# A minibinder on the sheet edge of an NAD-binding domain

The binder covers an exposed β-strand on the target, along with the helices and loops around it. The target is a 3-hydroxyisobutyrate dehydrogenase-like NAD-binding domain-containing protein from Pseudomonadota. All structures and binding effects here are computed, not measured.

Target sequence: MSRARTGALAIMVGGEDDGFAKIEPVLRTMGSSIIRTGPVGTAHAMKALNNLVSAGGFLIGVEALLIGQKFGLDPSLMVDVLNVSTGMNNSTQKKLKQFVLSPRFDAGFGLDLMVKDLGIAPGVAKATDTTVPFSGLCLNLWSCARKALGRGQDHTALARFVELLAGTELTDGKARRET

Starting 65-residue binder: SLAAADEAKLRRLYEVRQRLKNGDPDAADDNDDDFYFQDAEGDPWMDITIEDDDGNPLPLLVYLL

Structure prediction before any mutation:
């Protein structure tokens, strides 16, 4: 957790020094932390790579909950443990209970747009000659989920595709609690 | 310096983002999609084009985390 996120917004800027110099005085009046990535293309790449990391974290998080549930763990309890352990990520904190276990699947960003945005990272990997088999699998699974689930789904509906593959649905531990 | 219209858009975007993070129920009504985009995580960003002294474009991407 970065100190830049405790009171003021962190701002990432991509662009040349001449352009940055023109906006820097305005940004500094906002009292924000400023992170320069380099030329404008580097900001787009960093954004795409952040989305890749977030999407991978969601996918593996759902798989972990399904494994644990089949073994007899309460998925909601698992999320609590993950959030105080090294397995914590954006999805364990903001998505798994709220949209998957709930199961509202209504985070507010579409699956079609998520897959489109994720499509940028493979281009960066190719342009840098970076071999990324795990990321490749992750992005392919997100694309498969879009096709299998149809149009108009929330991006958190990816969990329904993972449930289909596992042959079971995640449930709130309250529904499975024994007397 | 940044054109006044682009400065106003940037300040409005920053203020709306702050209010959304603070749970202000009215912040969505002040949102204007014409001058910024959101990514899959709901984090807003804005393309800004500034001109140098010769009128050449100096593109910037500003992303609010």
């Amino acid at each position: 957790m970065s100190r830049a996120r405790t009171g003021a917004l962190a701002i990432m800027v991509g662009g040349e020094d001449d352009g940055f110099a023109k906006i820097e005085p305005v940004l500094r009046t906002m009292g924000s932390s400023i992170i320069r990535t380099g030329p404008v293309g580097t900001a787009h790449a960093m954004k795409a790579l952040n989305n890749l990391v977030s999407a991978g974290g969601f996918l593996i998080g759902v798989e972990a909950l399904l494994i644990g549930q089949k073994f007899g763990l309460d998925p909601s309890l698992m999320v609590d443990v993950l959030n105080v352990s090294t397995g914590m990520n954006n999805s364990t904190q903001k998505k798994l209970k709220q949209f998957v276990l709930s199961p509202r699947f209504d985070a507010g960003f579409g699956l079609d747009l998520m897959v489109k945005d994720l499509g940028i990272a493979p281009g960066v990997a190719k342009a840098t000659d970076t071999t990324v088999p795990f990321s490749g699998l992750c992005l392919n699974l997100w694309s498969c989920a879009r096709k299998a689930l149809g149009r108009g789904q929330d991006h958190t509906a990816l969990a329904r595709f993972v449930e289909l593959l596992a042959g079971t649905e995640l449930t709130d531990g309250k529904a499975r609690r024994e007397t | 310096s940044l054109a006044a219209a682009d400065e106003a858009k940037l300040r409005r975007l920053y203020e709306v983002r702050q209010r959304l993070k603070n749970g202000d129920p009215d912040a969505a009504d002040d949102n204007d999609d014409d001058f910024y985009f959101q990514d899959a995580e709901g984090d807003p960003w804005m393309d800004i084009t500034i001109e140098d002294d010769d009128g050449n474009p100096l593109p910037l991407l500003v992303y609010l985390l």

At the start, binder residues 61, 63 and 65 form backbone hydrogen bonds with target Gly14, Met12 and Ala10, while the binder's helix rests on target Leu9, Val26 and Met30. Every swap is in the binder, and each mutant is built on and compared with the baseline, the best design so far.

## The pairing strand and its neighbours

Problem: Is predicted binding lower or higher after Leu65→Glu?

Solution: Lower, so the baseline stays. Leu65 ends the pairing strand and rests on target Ala10. The mutant cannot be placed reliably, leaving its contacts unknown, but a charged side chain probably suits this nonpolar contact poorly.

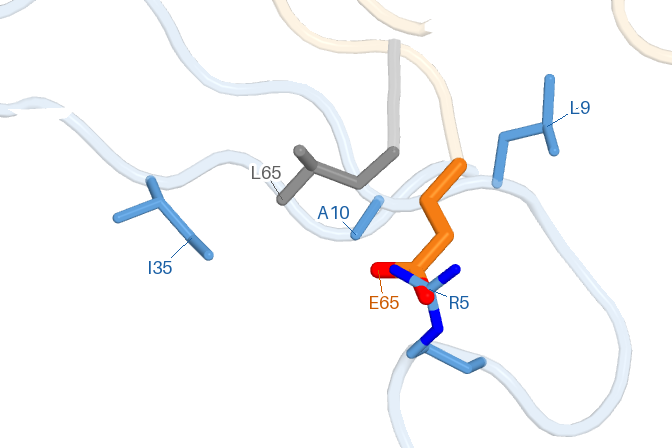
Leu65→Glu overlaid on the earlier pose near target Leu9 and Ala10, with the old side chain gray, the new one orange and target residues blue. Dashes in these pictures mark polar contacts in a single prediction; the text goes by what most predictions agree on, which may be fewer bonds.

Problem: Would the Leu61→Thr mutant be expected to bind less well than the baseline?

Solution: No, far better, and it becomes the baseline. Both residues pair with target Gly14 and touch Ala43 and His44. Elsewhere, binder Ala40 gains packing and a backbone hydrogen bond with target Asp117, and binder Asp47 bonds to target His44. Threonine is smaller and favors strands, which may let the binder seat more closely.

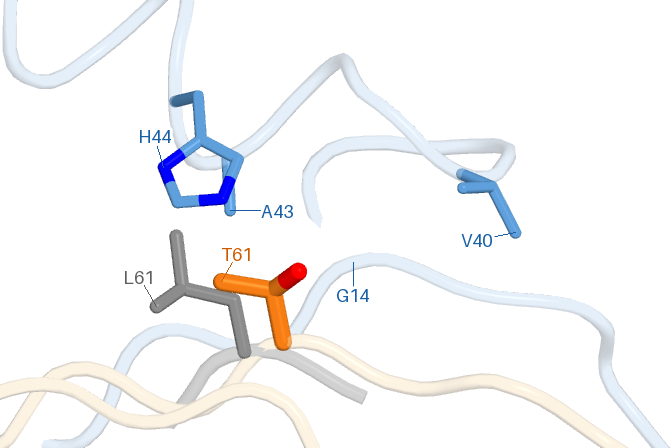
Leu61→Thr beside target Gly14, Ala43 and His44.

Problem: Does Leu58→Asp reduce predicted binding?

Solution: No, binding holds, and the baseline keeps leucine. Leu58 lies against target Asp18, Gly19 and Lys22. Aspartate touches only Gly19 but hydrogen-bonds to its backbone, perhaps offsetting the lost packing.

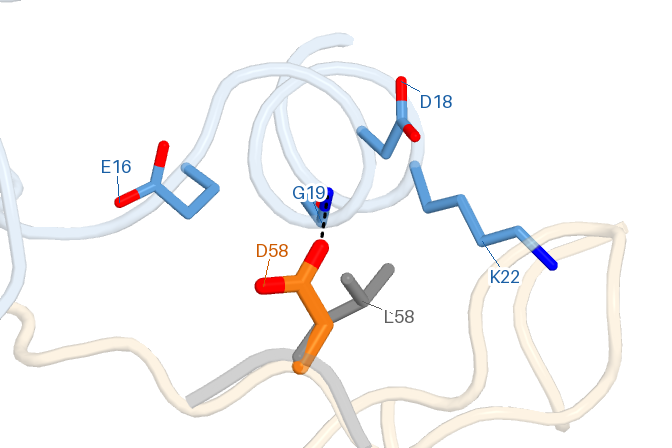
Leu58→Asp beside target Asp18, Gly19 and Lys22.

Problem: Is modelled binding lower or higher after Ile50→Ala?

Solution: Neither; it is essentially the same, and Ile50 stays. Alanine keeps the contact with target Lys22 but loses Gly19, and binder Asp47 no longer bonds to target His44. Bulk appears dispensable here.

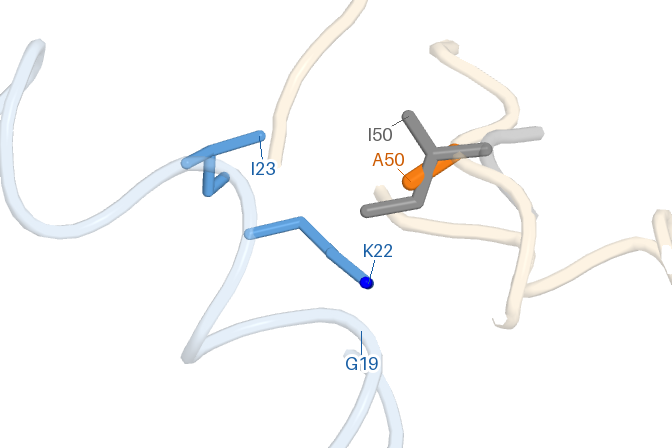
Ile50→Ala beside target Gly19, Lys22 and Ile23.

Problem: Would a mutant with Gln38→Arg and Leu65→Tyr bind less well in the model?

Solution: No, about as well, and neither swap is kept. Arg38, like glutamine, only grazes target Asp117. Tyr65 preserves leucine's contacts with target Ala10 and Lys47 and adds Met12, while some packing elsewhere lapses. A ring seems tolerated at 65, though the two effects cannot be separated.

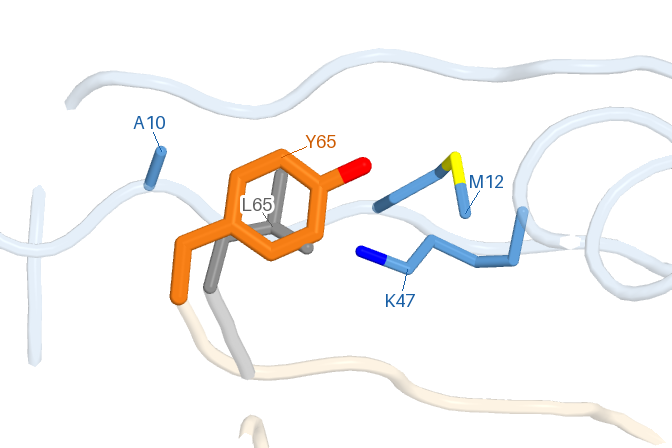
Leu65→Tyr beside target Ala10, Met12 and Lys47.

## The central loop and the strands it joins

Problem: Does Ala40→Pro reduce computed binding?

Solution: Yes, it does, so alanine stays. Ala40 nestles among target Asn51, Phe109, Met114 and Asp117, with a backbone hydrogen bond to the last. Proline merely brushes Phe109 and Asp117. Its rigid ring and missing amide hydrogen probably suit this loop poorly.

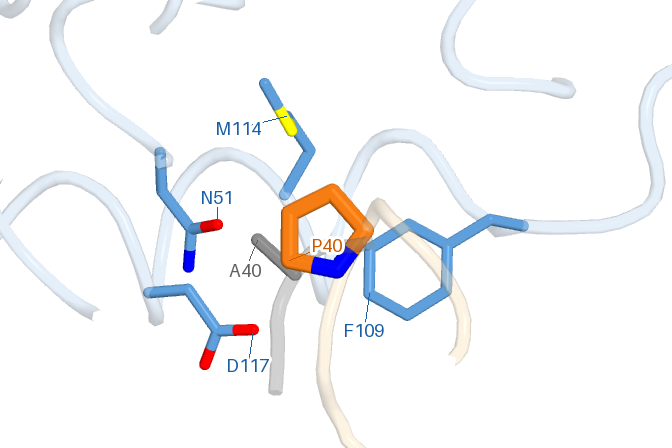
Ala40→Pro beside target Asn51, Phe109, Met114 and Asp117.

Problem: Is predicted binding lower or higher after Asp39→Tyr?

Solution: Lower, and the swap is dropped. Asp39 forms a salt bridge with target Lys47 and a hydrogen bond with Asn51, whereas tyrosine finds no lasting contact. Binder Ala40 also loses its bond to target Asp117. A short, acidic side chain appears to match this polar spot better.

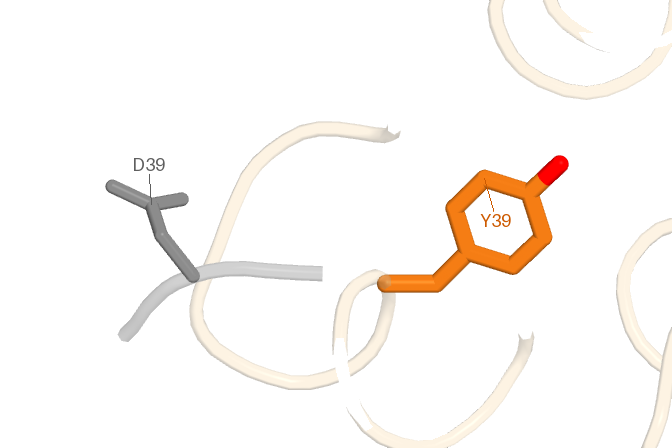
Asp39→Tyr, with the old binder overlaid on the new pose and no target residue near enough to draw.

Problem: Would the Asp52→Tyr mutant be expected to bind less well than the baseline?

Solution: Yes, less well, so Asp52 remains. Aspartate hardly reaches target Lys22, while tyrosine packs against it and hydrogen-bonds to target Asp18. However, binder Ala40, Asp43 and Leu58 each lose some packing, which may outweigh the local gain.

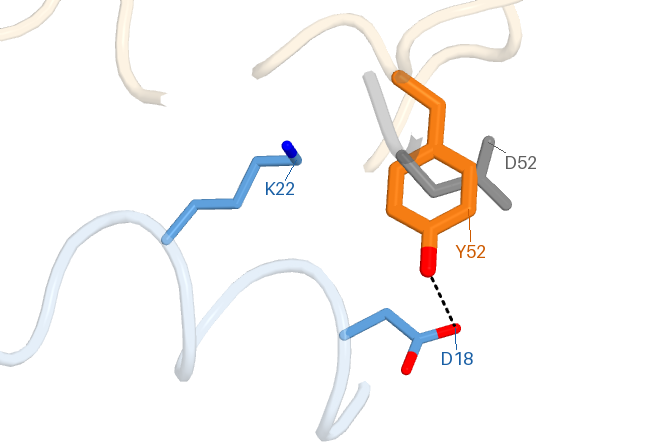
Asp52→Tyr beside target Asp18 and Lys22.

## Along the target's sheet edge

Problem: Does Tyr63→Met reduce modelled binding?

Solution: Yes, and tyrosine is retained. Methionine keeps the backbone pairing and the packing against target Met12 and Lys47. It loses target Ala43 and His44, including a hydrogen bond to the histidine, which suggests that the ring and its hydroxyl are useful here.

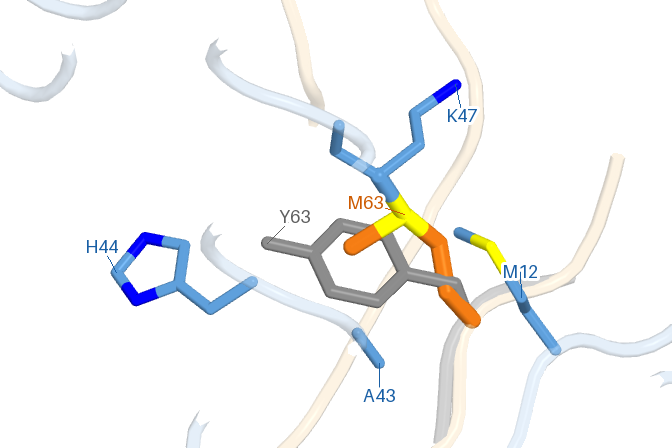
Tyr63→Met beside target Met12, Ala43, His44 and Lys47.

Problem: With binder Thr61 in place, is predicted binding lower or higher after Leu65→Glu?

Solution: Lower again, so leucine stays. Glutamate still pairs with target Ala10 and forms a salt bridge with Lys47, but gives up leucine's packing against both. Binder Ala40, Asp43 and Asp47 also lose contacts. The salt bridge apparently cannot repay these losses.

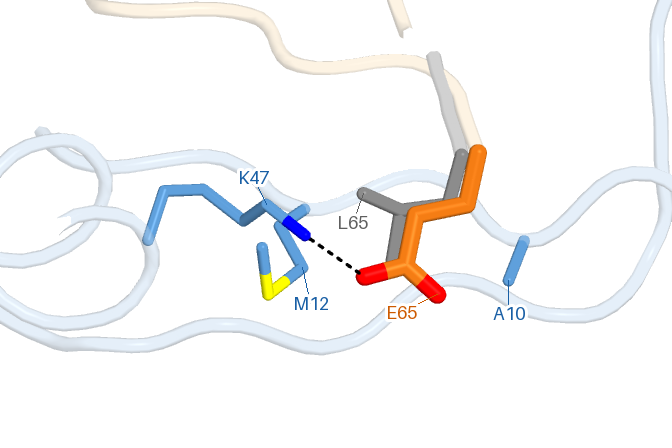
Leu65→Glu beside target Ala10, Met12 and Lys47.

Problem: Would the Val62→Ala mutant bind less well in the model?

Solution: Yes, far less well, and it is discarded. Val62 only skims target Ile11, Met12 and Ile23, and the mutant has no dependable pose. Such light contacts do not explain so large a loss; valine's preference for strands may help hold the pairing strand in shape.

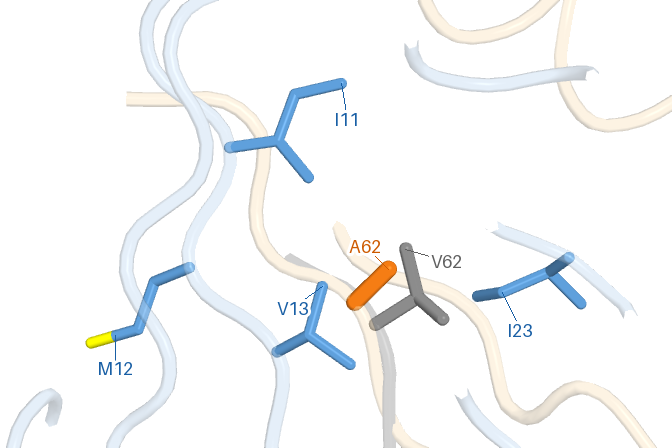
Val62→Ala beside target Ile11, Met12, Val13 and Ile23.

## Loops, helix and sheet across the interface

Problem: Does Asn31→Asp reduce predicted binding?

Solution: Yes, it reduces it, so Asn31 stays. Neither loop residue touches the target consistently. The binder's helix contacts shift, and contacts with target Phe109 and His44 are lost, but these indirect changes give no clear cause.

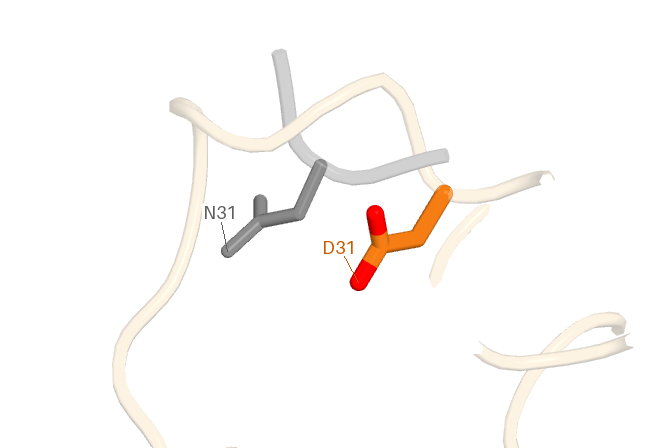
Asn31→Asp, with the old binder overlaid on the new pose and no target residue near enough to draw.

Problem: Is computed binding lower or higher after Ala40→Pro with Asn56→Glu?

Solution: Lower, and both are dropped. Pro40 loses alanine's hold on target Asn51, Phe109, Met114 and Asp117, while residue 56 has no lasting contact before or after. Proline is the likely cause, since it also lowers predicted binding alone.

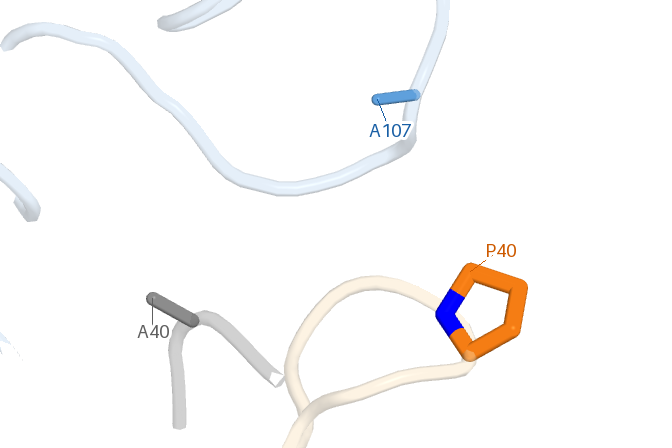
Ala40→Pro near target Ala107, with the old binder overlaid on the new pose.

Problem: Would a mutant with Glu7→Phe and Tyr63→Met be expected to bind less well?

Solution: Yes, far less well, so the baseline stands. Binder residue 7 shifts from target Val26 to Ile23, and Met63 again loses target Ala43 and His44. Binder Leu2 and Ala40 also lose contacts. The drop exceeds that of Tyr63→Met alone, suggesting that Phe7 adds a cost in this combination.

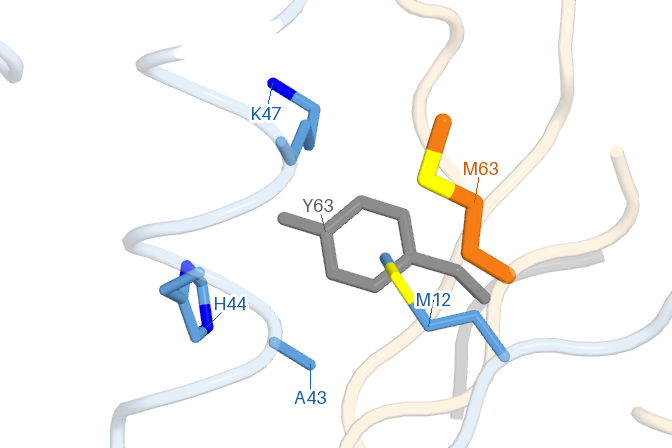
Tyr63→Met beside target Met12, Ala43, His44 and Lys47.

Problem: Does Gln38→Val reduce modelled binding?

Solution: No, it increases it, and Val38 joins the baseline. Glutamine grazes target Asp117, valine makes no persistent contact, and binder Asp39 loses packing against target Lys47. The contacts do not explain the gain, though valine may steady the binder's own strand.

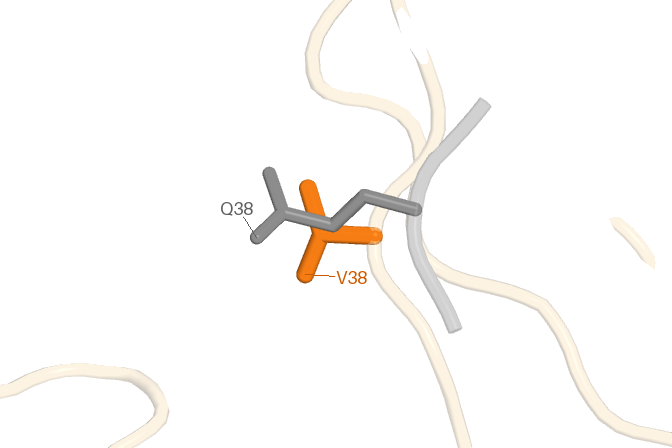
Gln38→Val, with no target residue near enough to draw.

## The target's strand-to-helix turn

Problem: Is predicted binding lower or higher after Leu60→Thr?

Solution: Neither; it is about the same, and the baseline is unchanged. Leucine rests on target Gly15, Gly19 and Ile23, a patch that threonine only brushes. Binder Ile50 picks up target Ile23, perhaps compensating, although binder Leu58 loses target Lys22.

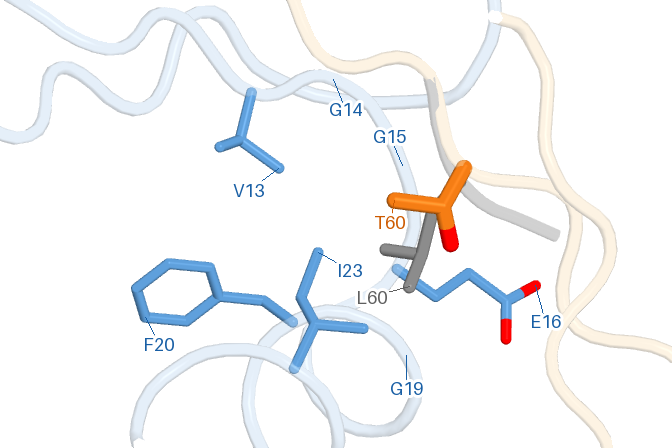
Leu60→Thr beside target Gly15, Gly19 and Ile23.

Problem: Do Asp34→Gly and Leu60→Gln together reduce predicted binding?

Solution: No, they increase it, and both are kept. Loop residue 34 has no stable target contact in either form. Gln60 retains leucine's packing and adds hydrogen bonds to the backbone of target Glu16 and Phe20. Binder Val38 now touches target Phe109, and binder Asp39 bonds to target Asn51, though binder Ala40 and Ile50 lose some packing. Glutamine's amide plausibly helps, but neither swap is tested alone.

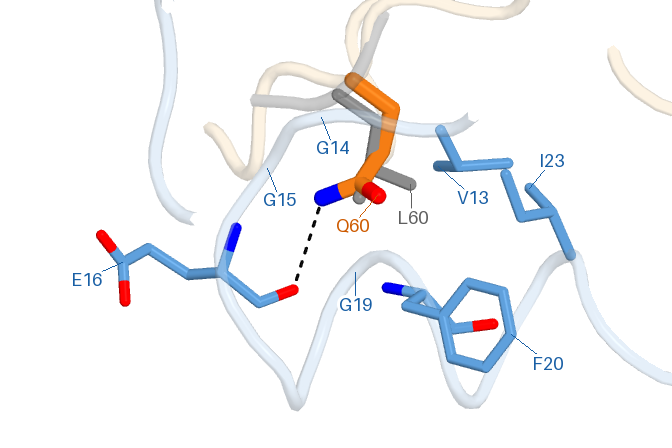
Leu60→Gln beside target Gly15, Glu16, Gly19, Phe20 and Ile23.

## The whole interface

The best design carries Asp34→Gly, Gln38→Val, Leu60→Gln and Leu61→Thr, and is predicted to bind far better than the start.

Its sequence: SLAAADEAKLRRLYEVRQRLKNGDPDAADDNDDGFYFVDAEGDPWMDITIEDDDGNPLPQTVYLL

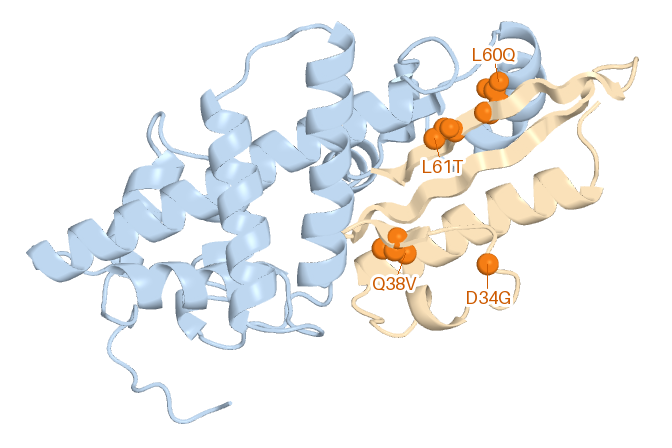
The final complex, with the target pale blue, the binder pale orange and side chains that differ from the start as orange spheres.

The predictions favor a binder strand that pairs with target Ala10, Met12 and Gly14. Along it they prefer threonine to leucine at 61, valine at 62, tyrosine at 63 to reach target His44, and a large, uncharged side chain at 65. They also favor acidic Asp39 facing target Lys47 and Asn51, small Ala40 beside target Asp117, valine at 38, and Gln60 together with Gly34. The binder's helix covers the nonpolar patch around target Val26 and Met30, while binder positions 50 and 58 appear more forgiving.

The predictions argue against glutamate at binder position 65, proline at 40, tyrosine at 39 or 52, aspartate at 31 and methionine at 63. Alanine at 62, and Phe7 combined with Met63, bring the largest predicted losses.